User: What surface of the Streptomyces anti-anti-sigma factor does this minibinder cover?

Target sequence: MDRSDHWPGIGASYARGPLWVIELKGDFDHENVESVAQATALAFRMHEGPVAFDMKALTFCDSSLLNHVLRVARQRRLLLVAVPQQAMRVFELTGTCDYLEMCDSVAEAVGRAARNDG

Starting binder: MPRRIKLSPKNLLRLGILLGLDDVEDPEIKKEIKEVAKEYSVEEKKEIMKELYEELGWDYEKYYKEFIKNNPDFLKN

Backbone model:
């Protein structure tokens, strides 16, 4: 595994098919936002294709996550996996859902990324 | 090439309310939010905040006070 073990709020960070997956876990707050940004920067250096945030293990998030998600989505095709209902309501209420691809599983996200590898 | 995000004026304002006006990192989105905020009256802004917090199930009085404390110019036009 890469250095993801040393970033709070980050689980595994890995390639799977056309996709680079970053697992988010635990509480996401102002202390974790830098870790997610560093994991994202690593993904951008290692991978030119789509990126996914796997949010299955995320237990809390604040506006720092939304801010980061939107910034990444402007730069890369981004897929969000297992978005918690709290975050989903925020995305719906701001109209940002139209710019975010959402999947129930990493396997689904891989399948979608593979279909648009042109 | 960065992808463009186009949001309605009301949705831009909601985004600014949730993130905090000074915490929006994308300079184009931040500029758009500030421009859009000038097009709404003080009362319209308060109504949008109330609707947003209610849709999220958040205590309006608590979140309104914290937002205005951190964004004192939000109600100025």
């Amino acid at each position: 595994m890469d250095r993801s073990d040393h970033w709070p709020g980050i689980g595994a960070s890995y390639a799977r098919g056309p996709l680079w997956v970053i697992e988010l876990k635990g509480d996401f707050d102002h202390e974790n936002v830098e870790s997610v940004a560093q994991a994202t920067a690593l993904a951008f250096r290692m991978h030119e294709g789509p990126v996914a945030f796997d949010m299955k293990a995320l237990t809390f998030c604040d506006s720092s996550l939304l801010n980061h998600v939107l910034r990444v989505a402007r730069q890369r095709r981004l897929l969000l996996v297992a978005v918690p209902q709290q975050a989903m309501r925020v995305f719906e209420l701001t109209g940002t859902c139209d710019y975010l691809e959402m999947c129930d599983s990493v396997a689904e996200a891989v399948g979608r990324a593979a279909r648009n590898d042109g | 090439m960065p992808r463009r995000i186009k949001l309605s004026p009301k949705n831009l304002l909601r985004l600014g309310i949730l993130l905090g006006l000074d915490d929006v990192e994308d300079p184009e989105i931040k500029k758009e939010i500030k421009e859009v905020a000038k097009e709404y009256s003080v009362e319209e802004k308060k109504e949008i905040m109330k609707e947003l917090y209610e849709e999220l199930g958040w205590d309006y009085e608590k979140y309104y006070k914290e937002f205005i404390k951190n964004n004192p110019d939000f109600l100025k036009n």

Model: It covers a mostly helical face, where the target's Leu66, Leu70, Val90, Leu93 and Tyr99 offer hydrophobic surface, bordered by Ser63, Asn67, Arg71 and Arg74. All structures and binding changes here are computed, not measured.

User: The binder's Leu18, in its first helix, only grazes target Ser63, Val90 and Thr94. Assume Leu18 to Tyr is introduced. Is binding predicted to drop?

Model: No, it is predicted to rise sharply, and this becomes the working design. Tyr18 settles against target Ser63, Leu66 and Val90, so the larger ring probably fills space that leucine leaves open.

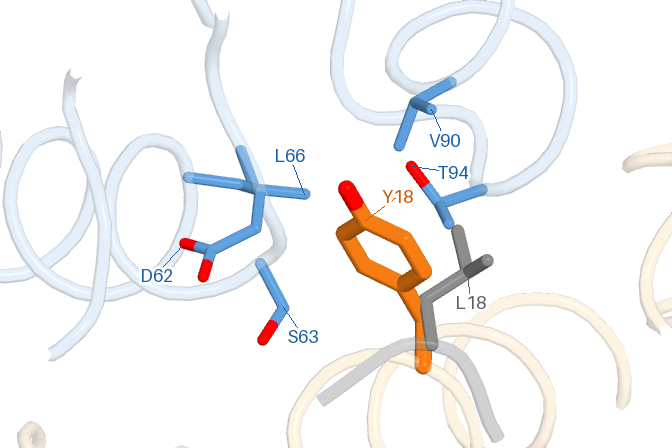
Leu18 to Tyr near target Ser63, Leu66 and Val90, with the old side chain gray, the new one orange and target residues blue. The close-ups each come from a single predicted structure, whose polar contacts are dashed; the text counts only contacts that most of the models share.

User: Binder Arg4 brushes target Arg74 and Tyr99, while Glu39 and Tyr40 make no lasting contact. How does a variant with Arg4 to Pro, Glu39 to Lys and Tyr40 to Phe stack up?

Model: It is predicted to come out ahead, so all three are kept. Their own contacts hardly change, while binder Ile29 gains packing on target Arg74 and binder Glu25 loses its salt bridge to target Arg71. Proline may stiffen the loop, but no single substitution can take the credit.

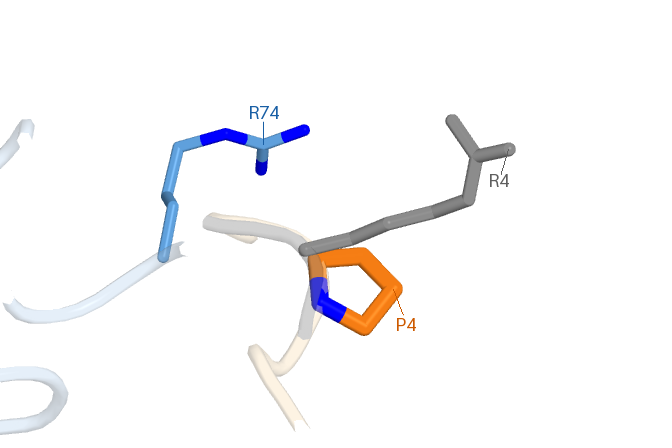
Arg4 to Pro beside target Arg74.

User: Binder Pro2 rests on target Arg74, which Glu28 grazes; Ile5 lies on target Tyr99 and Leu56 on target Leu93. Would Pro2 to Val, Ile5 to Phe, Glu28 to Gln and Leu56 to Phe bind better or worse?

Model: About the same in the prediction, so none is kept. Val2, Phe5 and Gln28 all contact target Arg74, and Phe56 reaches target Val90. Binder Leu52 loses target Leu93, however, so gains and losses may cancel.

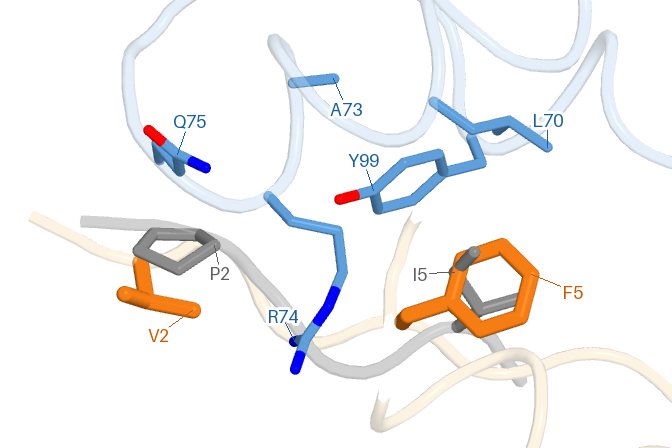
Ile5 to Phe and Pro2 to Val near target Arg74 and Tyr99.

User: Binder Pro2 and Ile5 still sit on target Arg74 and Tyr99, and Met1 and Glu44 have no steady partner. Is binding tighter or looser with Met1 to Pro, Pro2 to Lys, Ile5 to Leu and Glu44 to Lys?

Model: Tighter, by prediction, and this is the new working design. Leu5 keeps target Tyr99, and Lys2 lies against target Arg74 despite their like charges. Binder Glu25 gains a hydrogen bond to target His68 and binder Asp26 gains packing on target Arg71, though binder Leu7 leaves target Thr96. The gains may help, but their source is unclear.

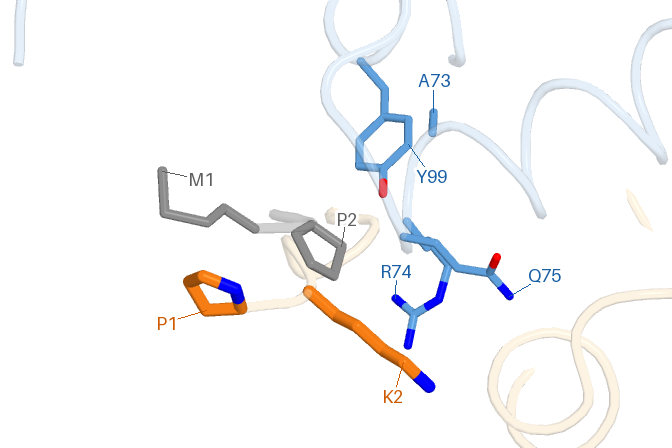
Pro2 to Lys and Met1 to Pro near target Arg74 and Tyr99.

User: Binder Leu5 contacts target Tyr99, Tyr18 covers target Ser63, Leu66 and Val90, and Ile29 meets target Leu70 and Arg74. With Leu5 to Tyr, Tyr18 to Met and Ile29 to Phe, is binding predicted to drop?

Model: Yes, it is predicted to drop. Tyr5 adds a hydrogen bond to the backbone of target Leu70, but Met18 retains only Val90, and Phe29 scarcely reaches its partners. Binder Arg3 also loses its hydrogen bonds to target Tyr99. The losses probably outweigh the gains.

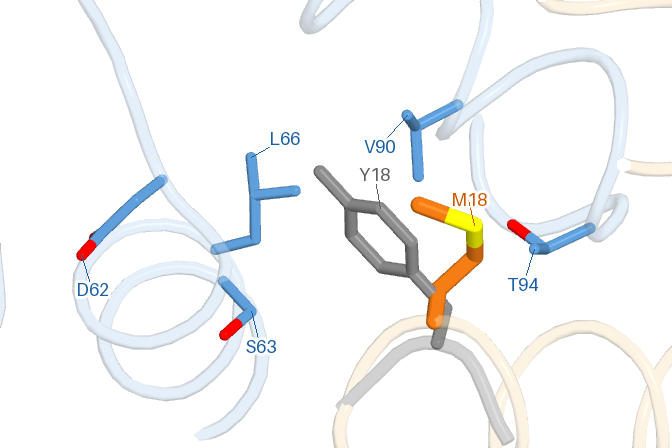
Tyr18 to Met near target Ser63, Leu66 and Val90.

User: Binder Leu7, in the opening loop, lies against target Gly95. How does Leu7 to Phe compare with the working design?

Model: It is predicted to fall behind. Phe7 additionally reaches target Thr96 and Tyr99, but binder Arg3 loses a backbone hydrogen bond to Tyr99, and binder Leu15 comes off target Leu66. The ring may gain its contacts by displacing its neighbors.

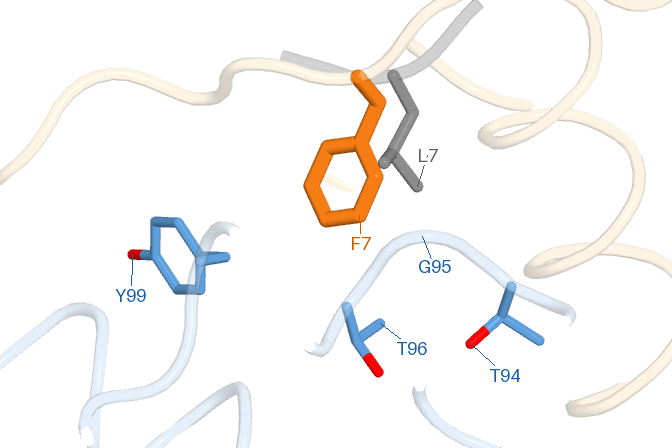
Leu7 to Phe near target Gly95, Thr96 and Tyr99.

User: Binder Lys2 adjoins target Arg74, Tyr18 spans target Ser63, Leu66 and Val90, and Lys46 has no stable contact. Would Lys2 to Pro, Tyr18 to Leu and Lys46 to Glu bind better or worse?

Model: Much worse, the model predicts. Pro2 still contacts target Arg74, but Leu18 again only skims the surface. Losing tyrosine is the likeliest cause, since the opposite substitution alone gives a large predicted gain.

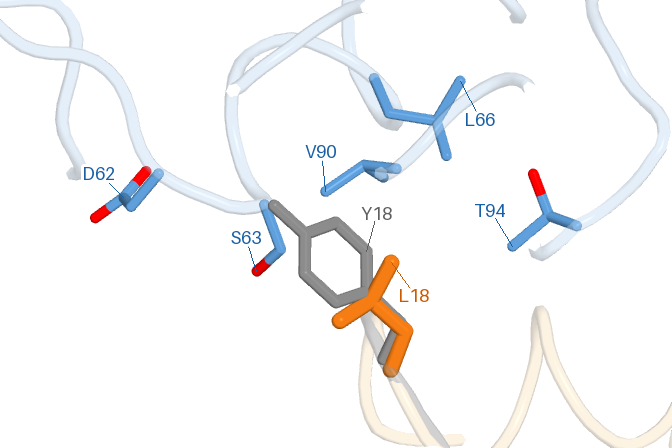
Tyr18 to Leu near target Ser63, Leu66 and Val90.

User: Binder Leu15 lies across target Leu66, Leu70, Thr94 and Thr96, and Leu52 on target Leu93, with Leu5 and Tyr18 placed as before. Do Leu5 to His, Leu15 to Met, Tyr18 to Phe and Leu52 to Glu tighten or loosen binding?

Model: They are predicted to loosen it greatly, and the model cannot place the binder reliably. A charge against target Leu93 could be costly, but with four substitutions this says little about the tyrosine hydroxyl.

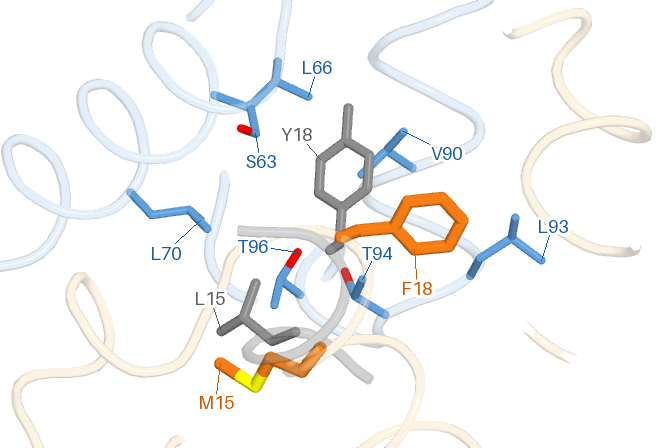
Tyr18 to Phe and Leu15 to Met near target Leu66, Leu70 and Val90.

User: Binder Glu28 forms a salt bridge with target Arg74, while Leu5 and Leu56 contact target Tyr99 and Leu93. Assume Leu5 to Arg, Glu28 to Arg and Leu56 to Gln. Is binding predicted to drop?

Model: Yes, a steep drop is predicted, with no trustworthy arrangement of the complex. Plausibly, Arg28 repels target Arg74 while the other two substitutions weaken hydrophobic packing.

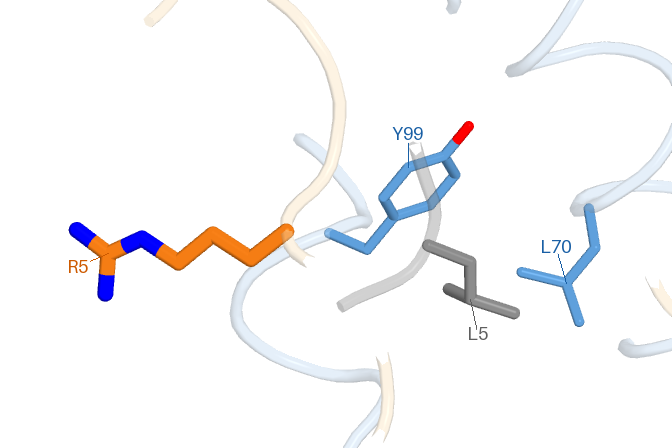
Leu5 to Arg near target Leu70 and Tyr99, with the variant laid onto the earlier design's pose.

User: How does Leu5 to Thr alone stack up, given that this binder leucine rests on target Tyr99?

Model: Behind the working design, in the prediction. Thr5 holds no steady contact, and binder Arg3 loses its hydrogen bonds to target Tyr99. Threonine is probably too short and polar to anchor this loop.

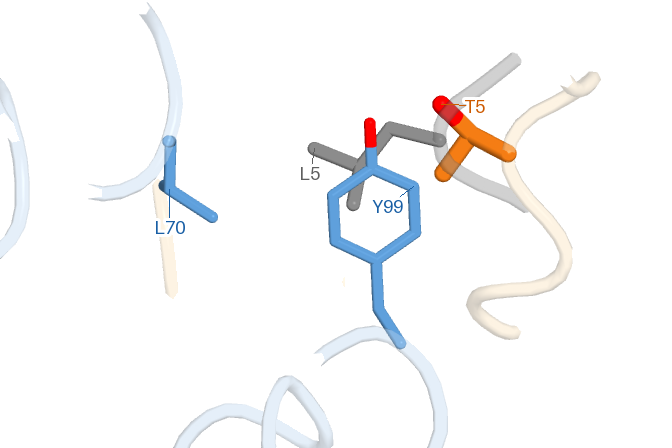
Leu5 to Thr near target Leu70 and Tyr99.

User: Binder Pro4 grazes target Arg74 and Tyr99, Leu19 lies on target Ser63, Leu66 and Asn67, and Glu28 pairs with Arg74. Would Pro4 to Leu, Leu19 to Glu and Glu28 to Val bind better or worse?

Model: Far worse, by prediction, and the binder's placement is uncertain. Burying a charge near target Leu66 and removing a salt bridge could both contribute.

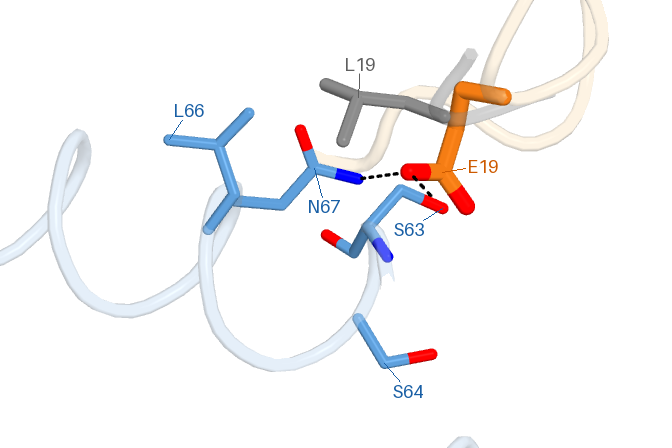
Leu19 to Glu near target Ser63, Leu66 and Asn67.

User: Binder Asp23 and Glu25 make backbone hydrogen bonds with target Asn67, and Glu25 also engages target His68 and Arg71. Leu15 and Leu19 flank target Leu66. Is binding tighter or looser with Leu15 to Gly, Leu19 to Val, Asp23 to Glu and Glu25 to Gln?

Model: It is predicted to be much looser, with no dependable pose. Glycine removes a packing side chain and may destabilize the helix, and glutamine cannot form a salt bridge, but these effects cannot be separated.

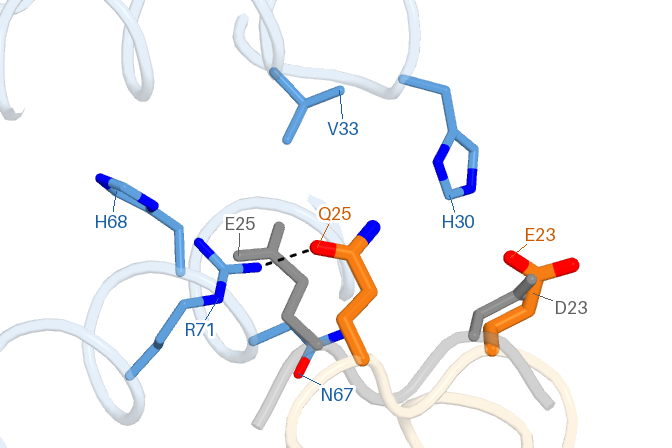
Glu25 to Gln and Asp23 to Glu near target Asn67, His68 and Arg71.

User: Binder Asp26 contacts target Arg71 and forms a salt bridge with Arg74. With Asp26 to Tyr, is binding predicted to drop?

Model: No, it is predicted to stay level, and the working design keeps aspartate. Tyr26 lies against target Leu70 and Arg74, so new packing may offset the lost charge pair.

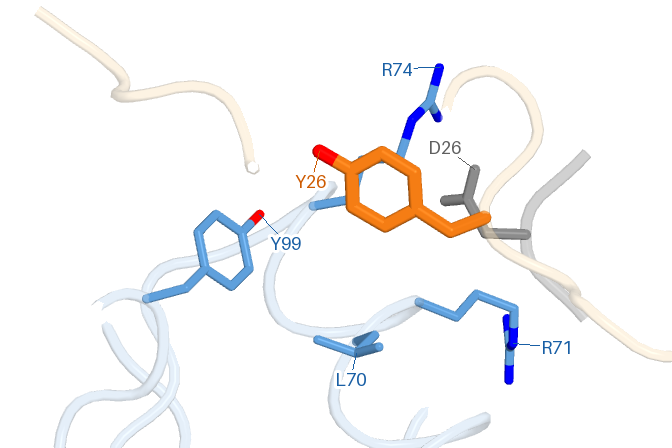
Asp26 to Tyr near target Leu70, Arg71 and Arg74.

User: How does Leu7 to Val compare, where the binder meets target Gly95?

Model: Roughly level in the prediction, so leucine stays. Val7 still contacts target Gly95, suggesting that a smaller hydrophobic side chain suffices.

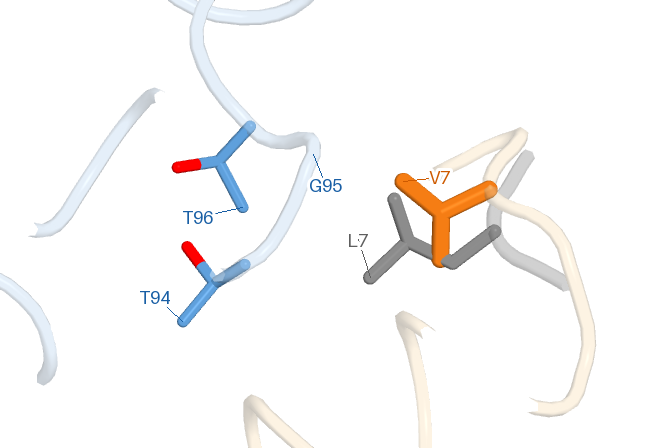
Leu7 to Val near target Thr94, Gly95 and Thr96.

User: Binder Leu5, Leu7, Leu19 and Leu52 contact target Tyr99, Gly95, the patch around Leu66, and Leu93, respectively. Would Leu5 to Ala, Leu7 to Met, Leu19 to Ile and Leu52 to Gly bind better or worse?

Model: Far worse is the prediction, without a credible bound structure. Alanine and glycine remove hydrophobic bulk at separate sites, which may be enough regardless of the milder substitutions.

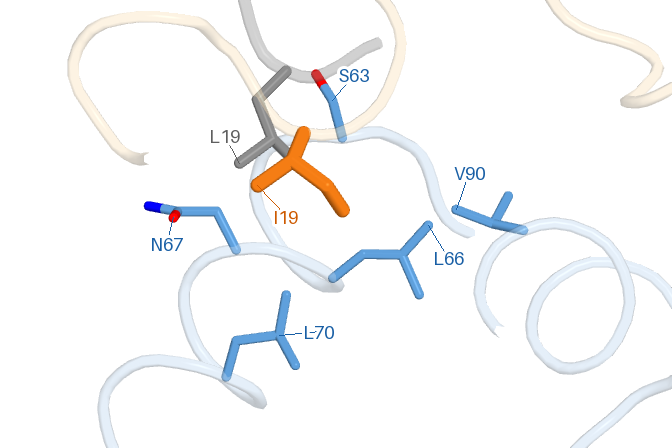
Leu19 to Ile near target Ser63, Leu66 and Asn67.

User: Binder Leu15 covers target Leu66, Leu70, Thr94 and Thr96, Asp23 bonds through the backbone with target Asn67, and Val24 grazes Asn67. Do Leu15 to Ser, Asp23 to Asn and Val24 to Asn tighten or loosen binding?

Model: They are predicted to loosen it severely, leaving the pose unresolved. A small polar serine seems ill suited to the target's leucines, although it is not tested alone.

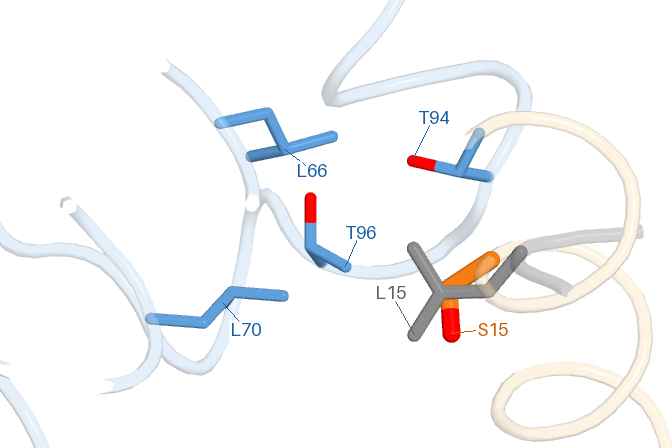
Leu15 to Ser near target Leu66, Leu70, Thr94 and Thr96.

User: Assume binder Leu7, which rests on target Gly95, undergoes the substitution Leu7 to Ser. Is binding predicted to drop?

Model: Yes, it is predicted to drop. Ser7 only brushes target Thr94 and Gly95, and binder Leu15 loses target Leu66. Taken with valine and phenylalanine, this suggests the position suits a medium-sized aliphatic side chain.

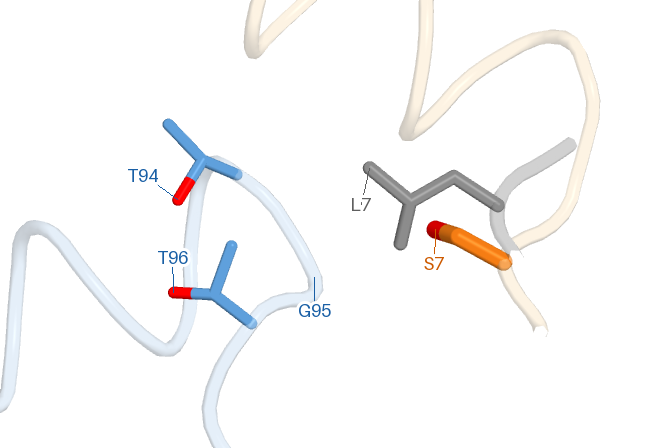
Leu7 to Ser near target Thr94, Gly95 and Thr96.

User: Binder Pro1 and Leu12 have no lasting target contact, and Val24 skims target Asn67. How does a variant with Pro1 to Ser, Leu12 to Trp and Val24 to Ala stack up?

Model: It is predicted to come out ahead and becomes the working design. Ser1 and Trp12 make no steady contact, Ala24 still skims target Asn67, and binder Glu55 loses a backbone hydrogen bond to target Arg89. The contacts do not explain the gain.

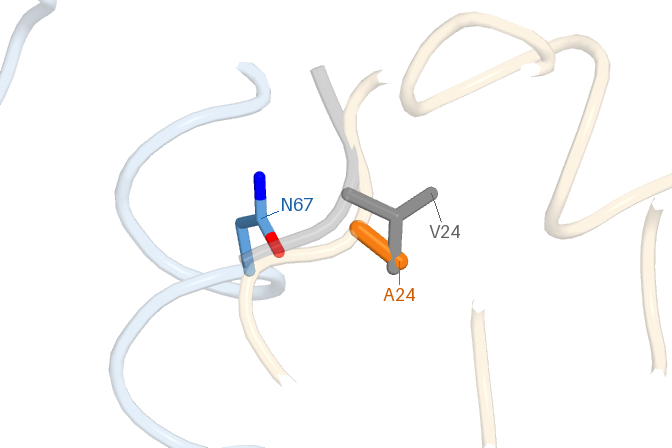
Val24 to Ala beside target Asn67.

User: Which design is best overall, and what does this target want from a binder?

Model: That last variant is best, with a confidently modelled interface and far better predicted binding than the start.

Final binder: SKRPLKLSPKNWLRLGIYLGLDDAEDPEIKKEIKEVAKKFSVEKKKEIMKELYEELGWDYEKYYKEFIKNNPDFLKN

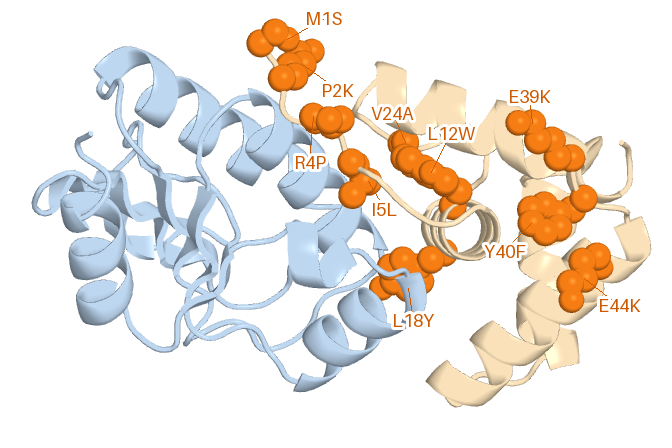
The final complex, with the target pale blue, the binder pale orange and side chains that differ from the start as orange spheres.

The predictions favor tyrosine at binder position 18, against target Ser63, Leu66 and Val90. Around it, they favor keeping binder Leu15, Leu19 and Ile29 along the target helix bearing Leu66 and Leu70, and binder Leu52 and Leu56 on target Leu93, though that evidence comes from combined substitutions. The binder's opening loop suits leucine at position 5, on target Tyr99, and leucine or valine at 7, on target Gly95.

At the polar rim, the best design pairs binder Glu25 with target Arg71, Asp26 and Glu28 with target Arg74, and Glu55 with target Arg89, although position 26 also tolerates tyrosine. The predictions argue against small polar residues at binder positions 5 and 7, phenylalanine at 7 and leucine at 18, and, less certainly, against shrinking or charging the leucines that cover the target's hydrophobic face.